Substitutions in an antibody Fv modelled against 3-aminobutyryl-CoA ammonia lyase

The surface covered by the binder spans a helix, several β-strands and a loop of 3-aminobutyryl-CoA ammonia lyase from Candidatus Fermentithermobacillaceae. All structures and binding effects reported here are computed, not measured.

Target sequence: MDVTYGGGIVAGGTVVKWFGDLATELCIRYDGDEGLLAAYDLMEFKQPVHAGDYLEFTGRITGVGNRSRRIEMECHKVIVPDPDRGPTAAKVLPEPVLVARASGTVVAPKPKA

Starting Fv: VH: QVQLVQSGSELKKPGASVKVSCKASEYAFRRYYMNWVKQAPGQGFEWMGWIKITNGEPTYAQGFTGRFVFSLDTSVSTAYLQISSLKAEDTATYYCANDHALAPAYWGQGTTVTVSS VL: DVVMTQTPPSLPVNPGEPASISCRSSQSLYIRISGNSLHWYLQKPGQSPQLLIYKASKRASGVPDRFSGSGSGTDFTLKISWVEAEDVGVYFCSQTLIVPDTFGGGTKLEIK

This is the structural model for those sequences.
């Protein structure tokens, strides 16, 4: 469920939640464990996200330590509403637009001895 | 527009050094990683690592942690790969590449380094 | 490291015929939220690699619609619905889900 502010802008906290979900899934699939998201060292909002925008998320594991997983994530806007053509009209952008990115660390389960 | 233009090919003797440049358009230099990829003659690709454009922090793949140095000169939007103590096995074409959706998408034209005695 | 196994290593085809190239990963590349971090490249003779397909099925800008990608998890396929002379070169898959990035061994597509 999206949280919006005036002008139909999606709250930044909503995007952060989606990044949290992505980081958790990456770790479940890698470790079989959700892990604990310990910190973000980067959280950037490059463009506003509006209600009705369609988003594409991409994530990867960029570092594997003994008890840590480094995660990098991006969010691109790929479809936007086109209200001049009608209230349900939309257009696919010719190039995806980077709207947010994050880098963080998940604390991993204890490795087997 | 993402454009990456690499320096010209080099012929070197074993034990020498080489520094490959990769000049990026302003748009390309706003991306977050510059990857370096090796292609030995007649072979596939080997990811050597990357350098974060925002802070110059390199990450090297295993096998590229010794004689290989990634660097940046942000004043001229250029990334560098330096290889010291060149060996015959370093004969390859070296590519720089920027990401799209966290995948190397925009590649330089390649720089061939030939190491022979 | 994620191992990418690509088949066949060589693929002679007649012009106008379809072609199919297989890529398998040693572990799943699928994330429900983000899709599959599997990409396809073409390196034409004497050229640098060109991205054809990213995230398993998305065509890069300017890539003809005769190129398509499919698959999920560990098994992926690049298809060319009809081969043209300009399609000659070496095709590579790659994964970018887990560092280090890794590549398949390549498939050399040749005109018979």
């Amino acid at each position: 469920m999206d949280v919006t502010y005036g002008g139909g802008i999606v709250a930044g906290g909503t995007v952060v939640k989606w990044f949290g979900d992505l980081a958790t899934e990456l770790c479940i699939r890698y470790d079989g464990d959700e892990g604990l998201l310990a910190a973000y060292d980067l959280m950037e909002f490059k463009q506003p996200v509006h209600a009705g925008d369609y988003l594409e998320f991409t994530g990867r594991i960029t570092g594997v330590g003994n008890r840590s997983r480094r995660i990098e994530m991006e969010c691109h806007k790929v479809i936007v509403p086109d209200p001049d053509r009608g209230p349900t009209a939309a257009k696919v952008l010719p190039e995806p637009v980077l709207v947010a990115r994050a880098s963080g660390t998940v604390v991993a389960p204890k490795p087997k001895a | 527009q993402v454009q990456l233009v690499q320096s010209g090919s080099e012929l070197k003797k074993p034990g020498a050094s080489v520094k490959v440049s990769c000049k990026a358009s302003e748009y390309a230099f706003r991306r977050y990683y510059m990857n370096w990829v090796k292609q030995a003659p007649g072979q596939g690709f080997e990811w050597m690592g990357w350098i974060k454009i925002t802070n110059g922090e390199p990450t090297y793949a295993q096998g590229f942690t010794g004689r290989f140095v990634f660097s940046l000169d942000t004043s001229v939007s250029t990334a560098y790969l330096q290889i010291s103590s060149l060996k015959a096995e370093d004969t390859a074409t070296y590519y720089c590449a920027n990401d799209h959706a966290l995948a190397p998408a925009y590649w330089g034209q390649g720089t061939t380094v030939t190491v022979s005695s | 490291d994620v191992v990418m196994t690509q088949t066949p290593p060589s693929l002679p085809v007649n012009p106008g015929e379809p072609a199919s190239i297989s890529c398998r990963s040693s572990q799943s590349l699928y994330i429900r939220i983000s899709g599959n971090s599997l990409h396809w490249y073409l390196q034409k003779p004497g050229q640098s690699p060109q991205l054809l397909i990213y995230k398993a099925s998305k065509r890069a800008s300017g890539v003809p619609d005769r190129f398509s990608g499919s698959g999920s998890g560990t098994d992926f396929t690049l298809k060319i619905s009809w081969v043209e002379a300009e399609d000659v070169g070496v095709y590579f898959c790659s994964q970018t889900l887990i560092v280090p990035d890794t590549f398949g061994g390549g498939t050399k597509l040749e005109i018979k």

Binder residues are prefixed HC (heavy chain) or LC (light chain) and numbered sequentially along each chain; unprefixed residues belong to the target. Each candidate is built on, and compared with, the incumbent, the best design so far.

(1) With LC S34N + LC L97Q introduced, predicted affinity falls sharply. In the starting design, LC S34 (CDR-L1) rests against T58, and LC L97 (CDR-L3) forms a backbone-to-backbone hydrogen bond with I61. The candidate cannot be placed reliably on the target, so contacts offer no explanation. The starting design remains the incumbent.

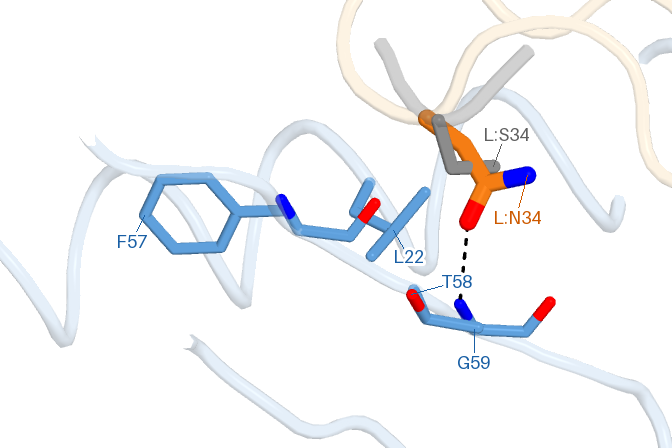
LC S34N near L22, F57, T58 and G59, with the old side chain gray, the new one orange and target residues blue. Dashes in these pictures mark polar contacts in a single prediction; the text goes by what most predictions agree on, which may be fewer bonds.

(2) The LC R32K + LC T96S variant is predicted to bind better. LC K32 (CDR-L1) keeps the backbone hydrogen bond to E25. LC S96 (CDR-L3) gains a backbone hydrogen bond to R60, which threonine only grazes. The smaller side chain may allow a closer approach, though the two effects cannot be separated. Both substitutions are carried forward.

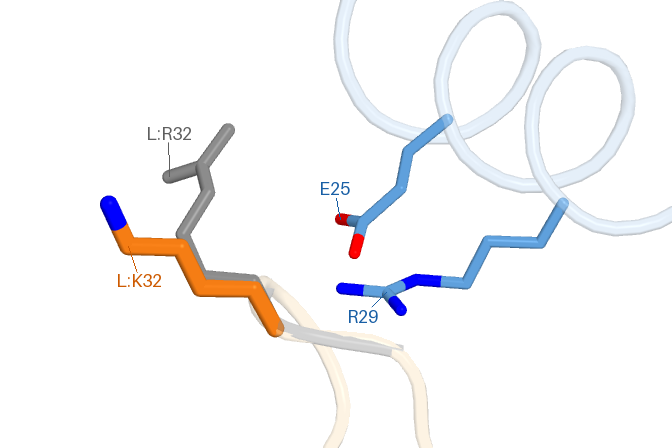
LC R32K with E25 and R29.

(3) HC Y33F + LC Y54I leaves modelled affinity about as it is. Without its hydroxyl, HC F33 (CDR-H1) cannot hydrogen-bond to E72, but it still lies against that residue and also meets R101. Framework position LC 54 loses marginal contacts with E56 and P96. New contacts, from HC Y32 to E44 and from HC L102 to E72, may compensate. The incumbent stands.

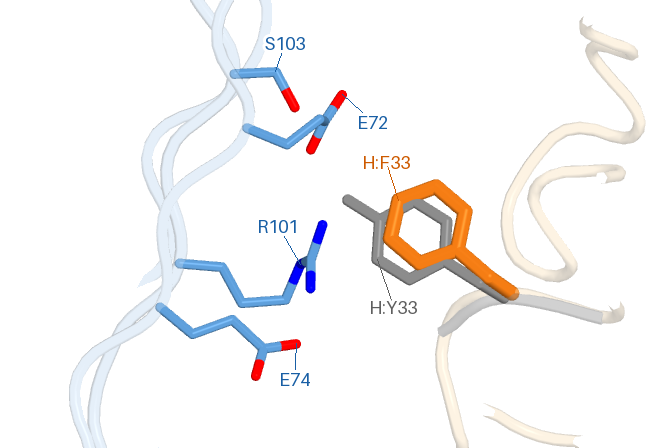
HC Y33F with E72, E74, R101 and S103.

(4) Predicted binding under LC I31L + LC K55G is severely impaired. LC L31 (CDR-L1) holds E25 and L26 on the helix but loses R29. Glycine at LC 55 (CDR-L2) gives up lysine's hydrogen bonds to T58 and the F57 backbone. Losing this polar anchor plausibly accounts for much of the drop. Neither substitution is kept.

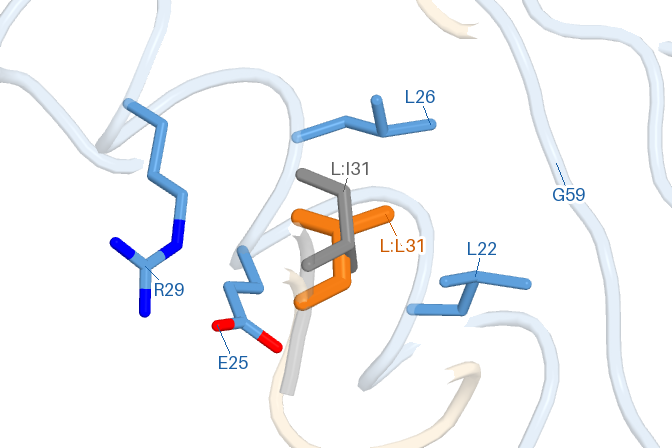
LC I31L with L22, E25, L26, R29 and G59.

(5) With LC I31R + LC I33M introduced, computed affinity falls. LC R31 retains the helix contacts but brings a positive charge close to R29, and neighbouring LC Y30 loses its hold on that arginine. LC M33 (CDR-L1) extends to W18 but forfeits the backbone hydrogen bond to E25. Repulsion and lost hydrogen bonds may outweigh the added reach. The incumbent is retained.

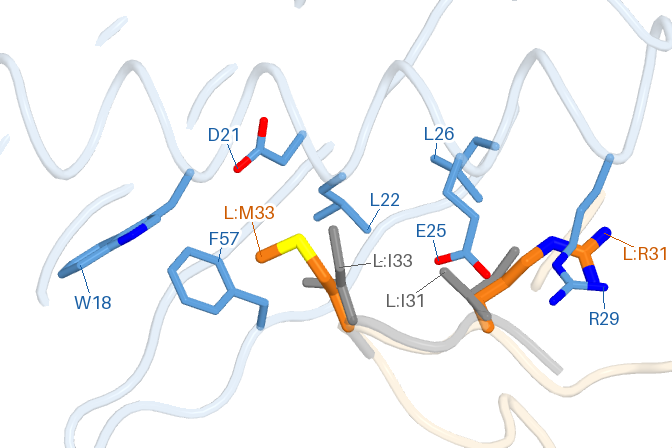
LC I31R and LC I33M with W18, D21, L22, E25, L26, R29 and F57.

(6) The HC Y32M + LC S34Y variant is expected to bind far less well. HC Y32 (CDR-H1) touches K46, L98 and R101, hydrogen-bonding to K46; methionine keeps only R101. LC Y34 adds contacts with L22 and F57 and a hydrogen bond to the G59 backbone, while LC I33 loses F57. The bulky ring may crowd its own loop. The candidate is set aside.

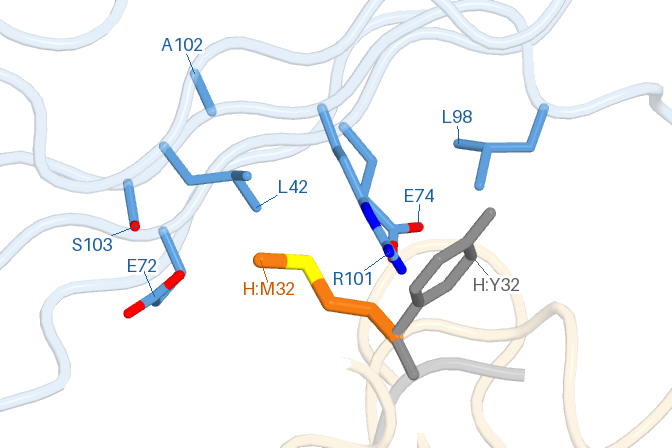
HC Y32M with L42, E72, E74, L98, R101, A102 and S103.

(7) HC Y32P + HC D99S + HC L102F improves predicted affinity. HC P32 gives up K46 but keeps L98 and R101. In CDR-H3, HC S99 removes a negative charge near E74, probably relieving repulsion. HC F102 loses leucine's backbone hydrogen bond to R60 but spreads over T58, G59, R60, E72, M73 and E74, as a broad ring can on a sheet. The gain belongs to the set, and all three are carried forward.

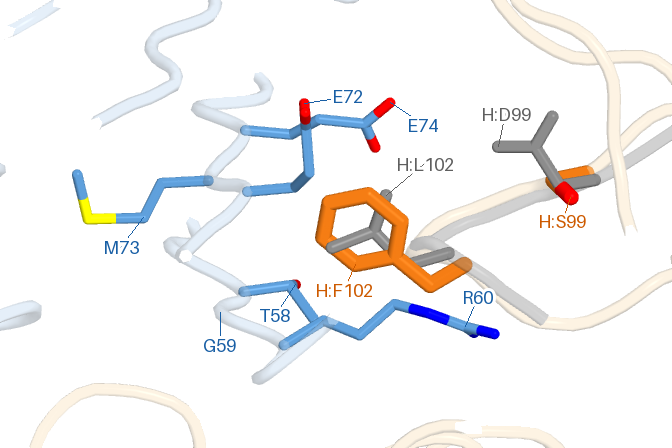
HC L102F and HC D99S with T58, G59, R60, E72, M73 and E74.

(8) Modelled binding under HC Y33D + HC F102I is impaired. The short, acidic HC D33 loses tyrosine's hydrogen bonds to E72 and R101. HC I102 recovers the backbone hydrogen bond to R60 but no longer covers E72 or M73. Both substitutions thin the interface around E72, a likely cause of the decline. The incumbent stands.

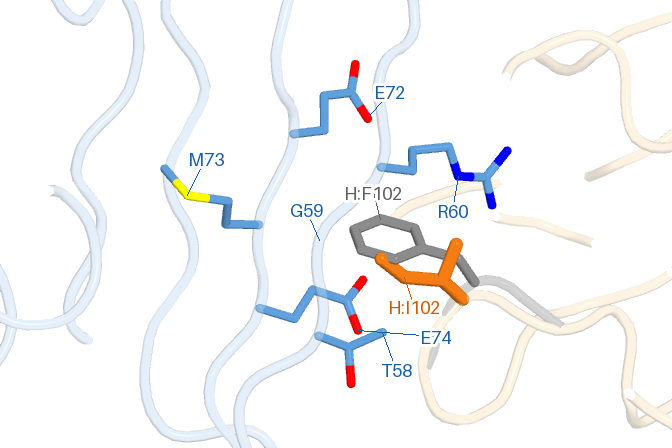
HC F102I with T58, G59, R60, E72, M73 and E74.

(9) With HC F102K + LC S61V introduced, predicted affinity drops steeply. HC K102 forms a salt bridge with E74 but leaves G59, E72 and M73, and HC K52 loses its salt bridge with E72. LC 61 (CDR-L2) only brushes P94 in either form. A charge pair appears to be a poor replacement for the ring's coverage. Neither substitution is adopted.

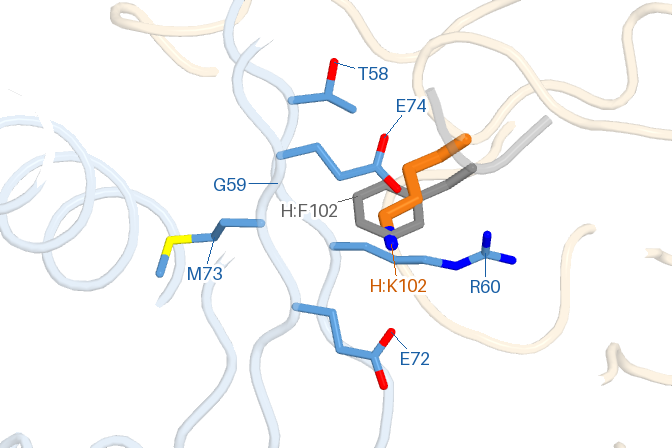
HC F102K with T58, G59, R60, E72, M73 and E74.

(10) The HC F102H + LC S61I variant is computed to bind less well. HC H102 hydrogen-bonds to R60, but its smaller, polar ring misses E72 and M73. LC I61 gains contact with P94 and E95. As with isoleucine and lysine at HC 102, reduced coverage of the sheet may be the cost. The incumbent is unchanged.

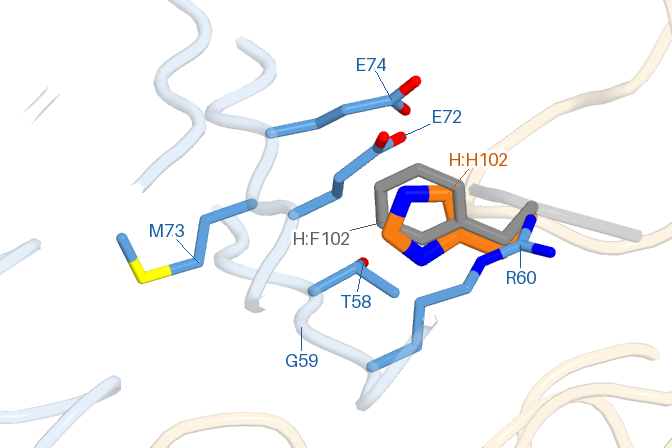
HC F102H with T58, G59, R60, E72, M73 and E74.

(11) HC W50E + HC A101M strengthens expected affinity. HC E50 (CDR-H2) exchanges tryptophan's contacts with R60, T62 and E72 for a salt bridge with R60. HC M101 (CDR-H3) reaches E56, T58, H76 and P96, where alanine touches only T58. Charge pairing and fuller packing may both help, despite lost hydrogen bonds to R101 and E95. This candidate becomes the incumbent.

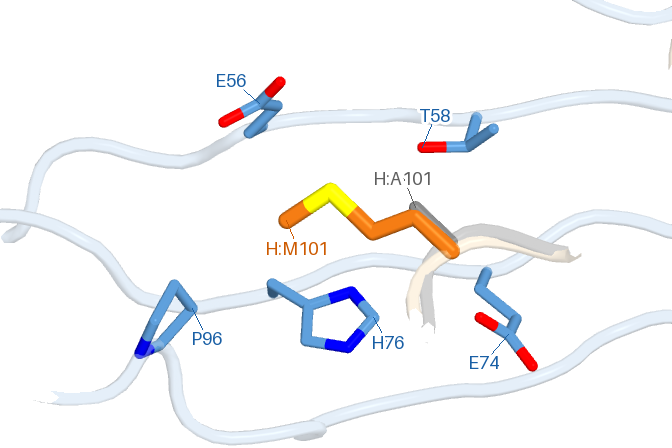
HC A101M with E56, T58, E74, H76 and P96.

(12) Predicted binding under LC K55Y + LC S96K is impaired. LC Y55 still touches T58 but loses lysine's salt bridge with E56 and its hydrogen bonds to T58 and the F57 backbone. LC S96 now only skims R60, whereas LC K96 presses a positive charge against it. Either change could be responsible, and neither is kept.

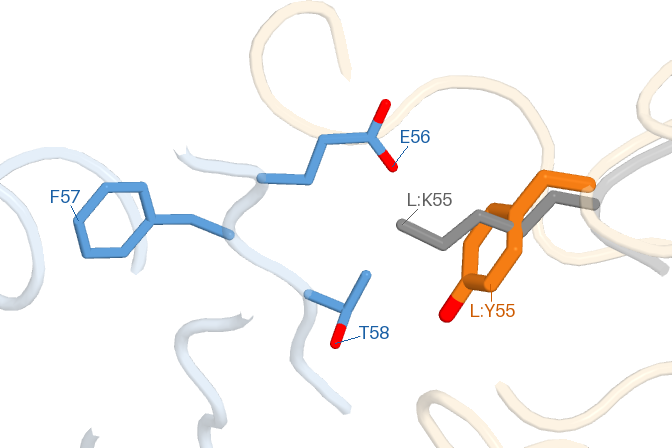
LC K55Y with E56, F57 and T58.

(13) With LC S34D + LC V99K introduced, modelled affinity falls. LC D34 gains hydrogen bonds to T58 and the G59 backbone, but LC K55 loses its bonds to E56 and F57, possibly diverted by the new acid. LC K99 (CDR-L3) keeps the backbone pairing with I61 but replaces valine's contact with R60 by a probably repulsive charge. The incumbent is retained.

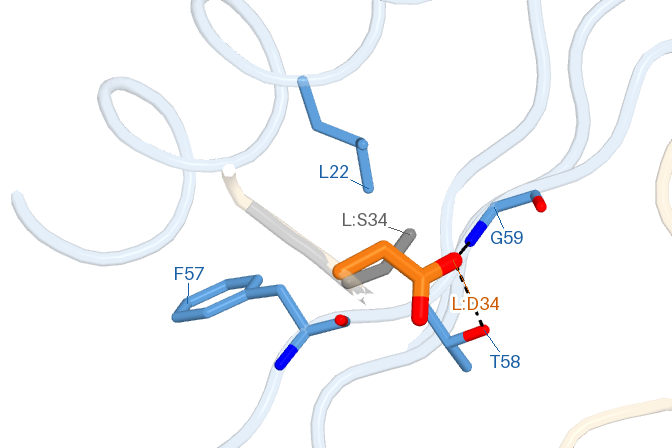
LC S34D with L22, F57, T58 and G59.

(14) The HC M101L + LC K32R variant is predicted to bind less well. HC L101 keeps H76 and P96 but loses E56 and T58, suggesting that methionine's longer, flexible chain fits better. The reversion to LC R32 preserves the backbone hydrogen bond to E25, so contacts do not reveal its share. The incumbent stands.

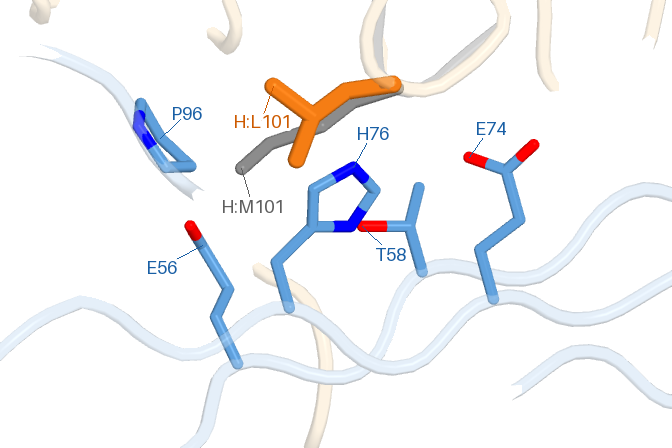
HC M101L with E56, T58, E74, H76 and P96.

(15) LC S34N + LC Y54V + LC I98V weakens computed affinity. LC N34 adds a hydrogen bond to the G59 backbone, and LC V54 loses a faint contact with P96. The shorter LC V98 (CDR-L3) keeps target Y30 but loses I61, and the salt bridge between LC D101 and R60 disappears. A loosened CDR-L3 may explain the decline. The candidate is not adopted.

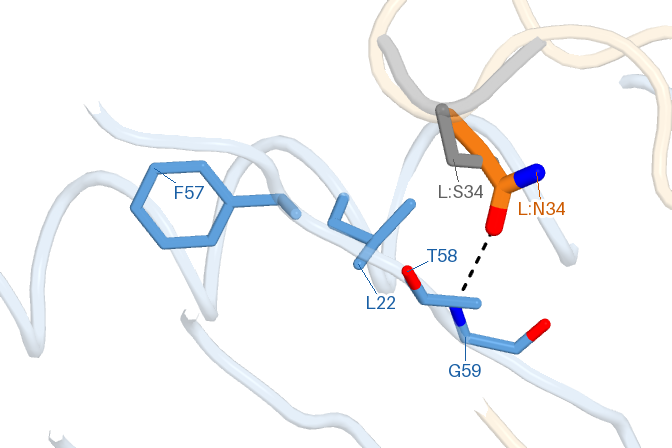
LC S34N with L22, F57, T58 and G59.

The best design overall is candidate 11, which carries HC Y32P + HC W50E + HC D99S + HC A101M + HC L102F + LC R32K + LC T96S. It is predicted to bind far better than the starting Fv, and its interface is modelled with confidence.

Final Fv: VH: QVQLVQSGSELKKPGASVKVSCKASEYAFRRPYMNWVKQAPGQGFEWMGEIKITNGEPTYAQGFTGRFVFSLDTSVSTAYLQISSLKAEDTATYYCANSHMFAPAYWGQGTTVTVSS VL: DVVMTQTPPSLPVNPGEPASISCRSSQSLYIKISGNSLHWYLQKPGQSPQLLIYKASKRASGVPDRFSGSGSGTDFTLKISWVEAEDVGVYFCSQSLIVPDTFGGGTKLEIK

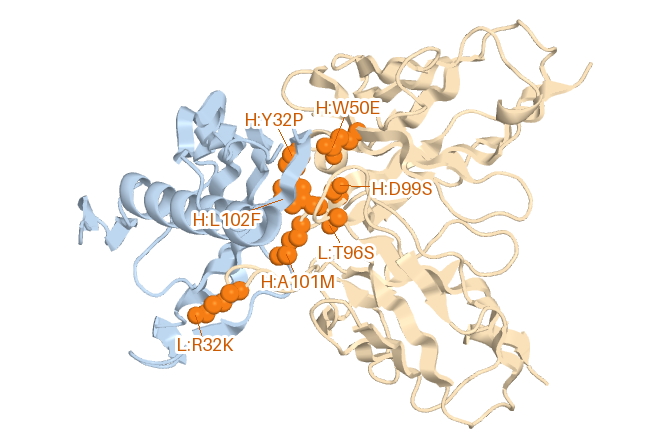
The final complex, with the target pale blue, the binder pale orange and side chains that differ from the start as orange spheres.

No substitution is tested alone, so preferences at individual positions are inferences. On the strands, the predictions favor broad nonpolar coverage: phenylalanine at HC 102 over T58 to R60 and E72 to E74, and methionine at HC 101 reaching from E56 to P96. They also favor complementary charge, with acids at HC 50 and LC 101 for R60, lysine at HC 52 for E72, and lysines at LC 55 and LC 58 for E56. Along the helix, the favored design keeps isoleucines at LC 31, LC 33 and LC 98, while LC 97 and LC 99 pair with the I61 backbone. HC 33 appears to accept tyrosine or phenylalanine.

The predictions disfavor positive charge beside R29 or R60, an acid at HC 99 near E74, and loss of the LC 55 lysine. Serine is the safest choice at LC 34, since every candidate that replaces it fares worse, even when it gains a hydrogen bond to G59.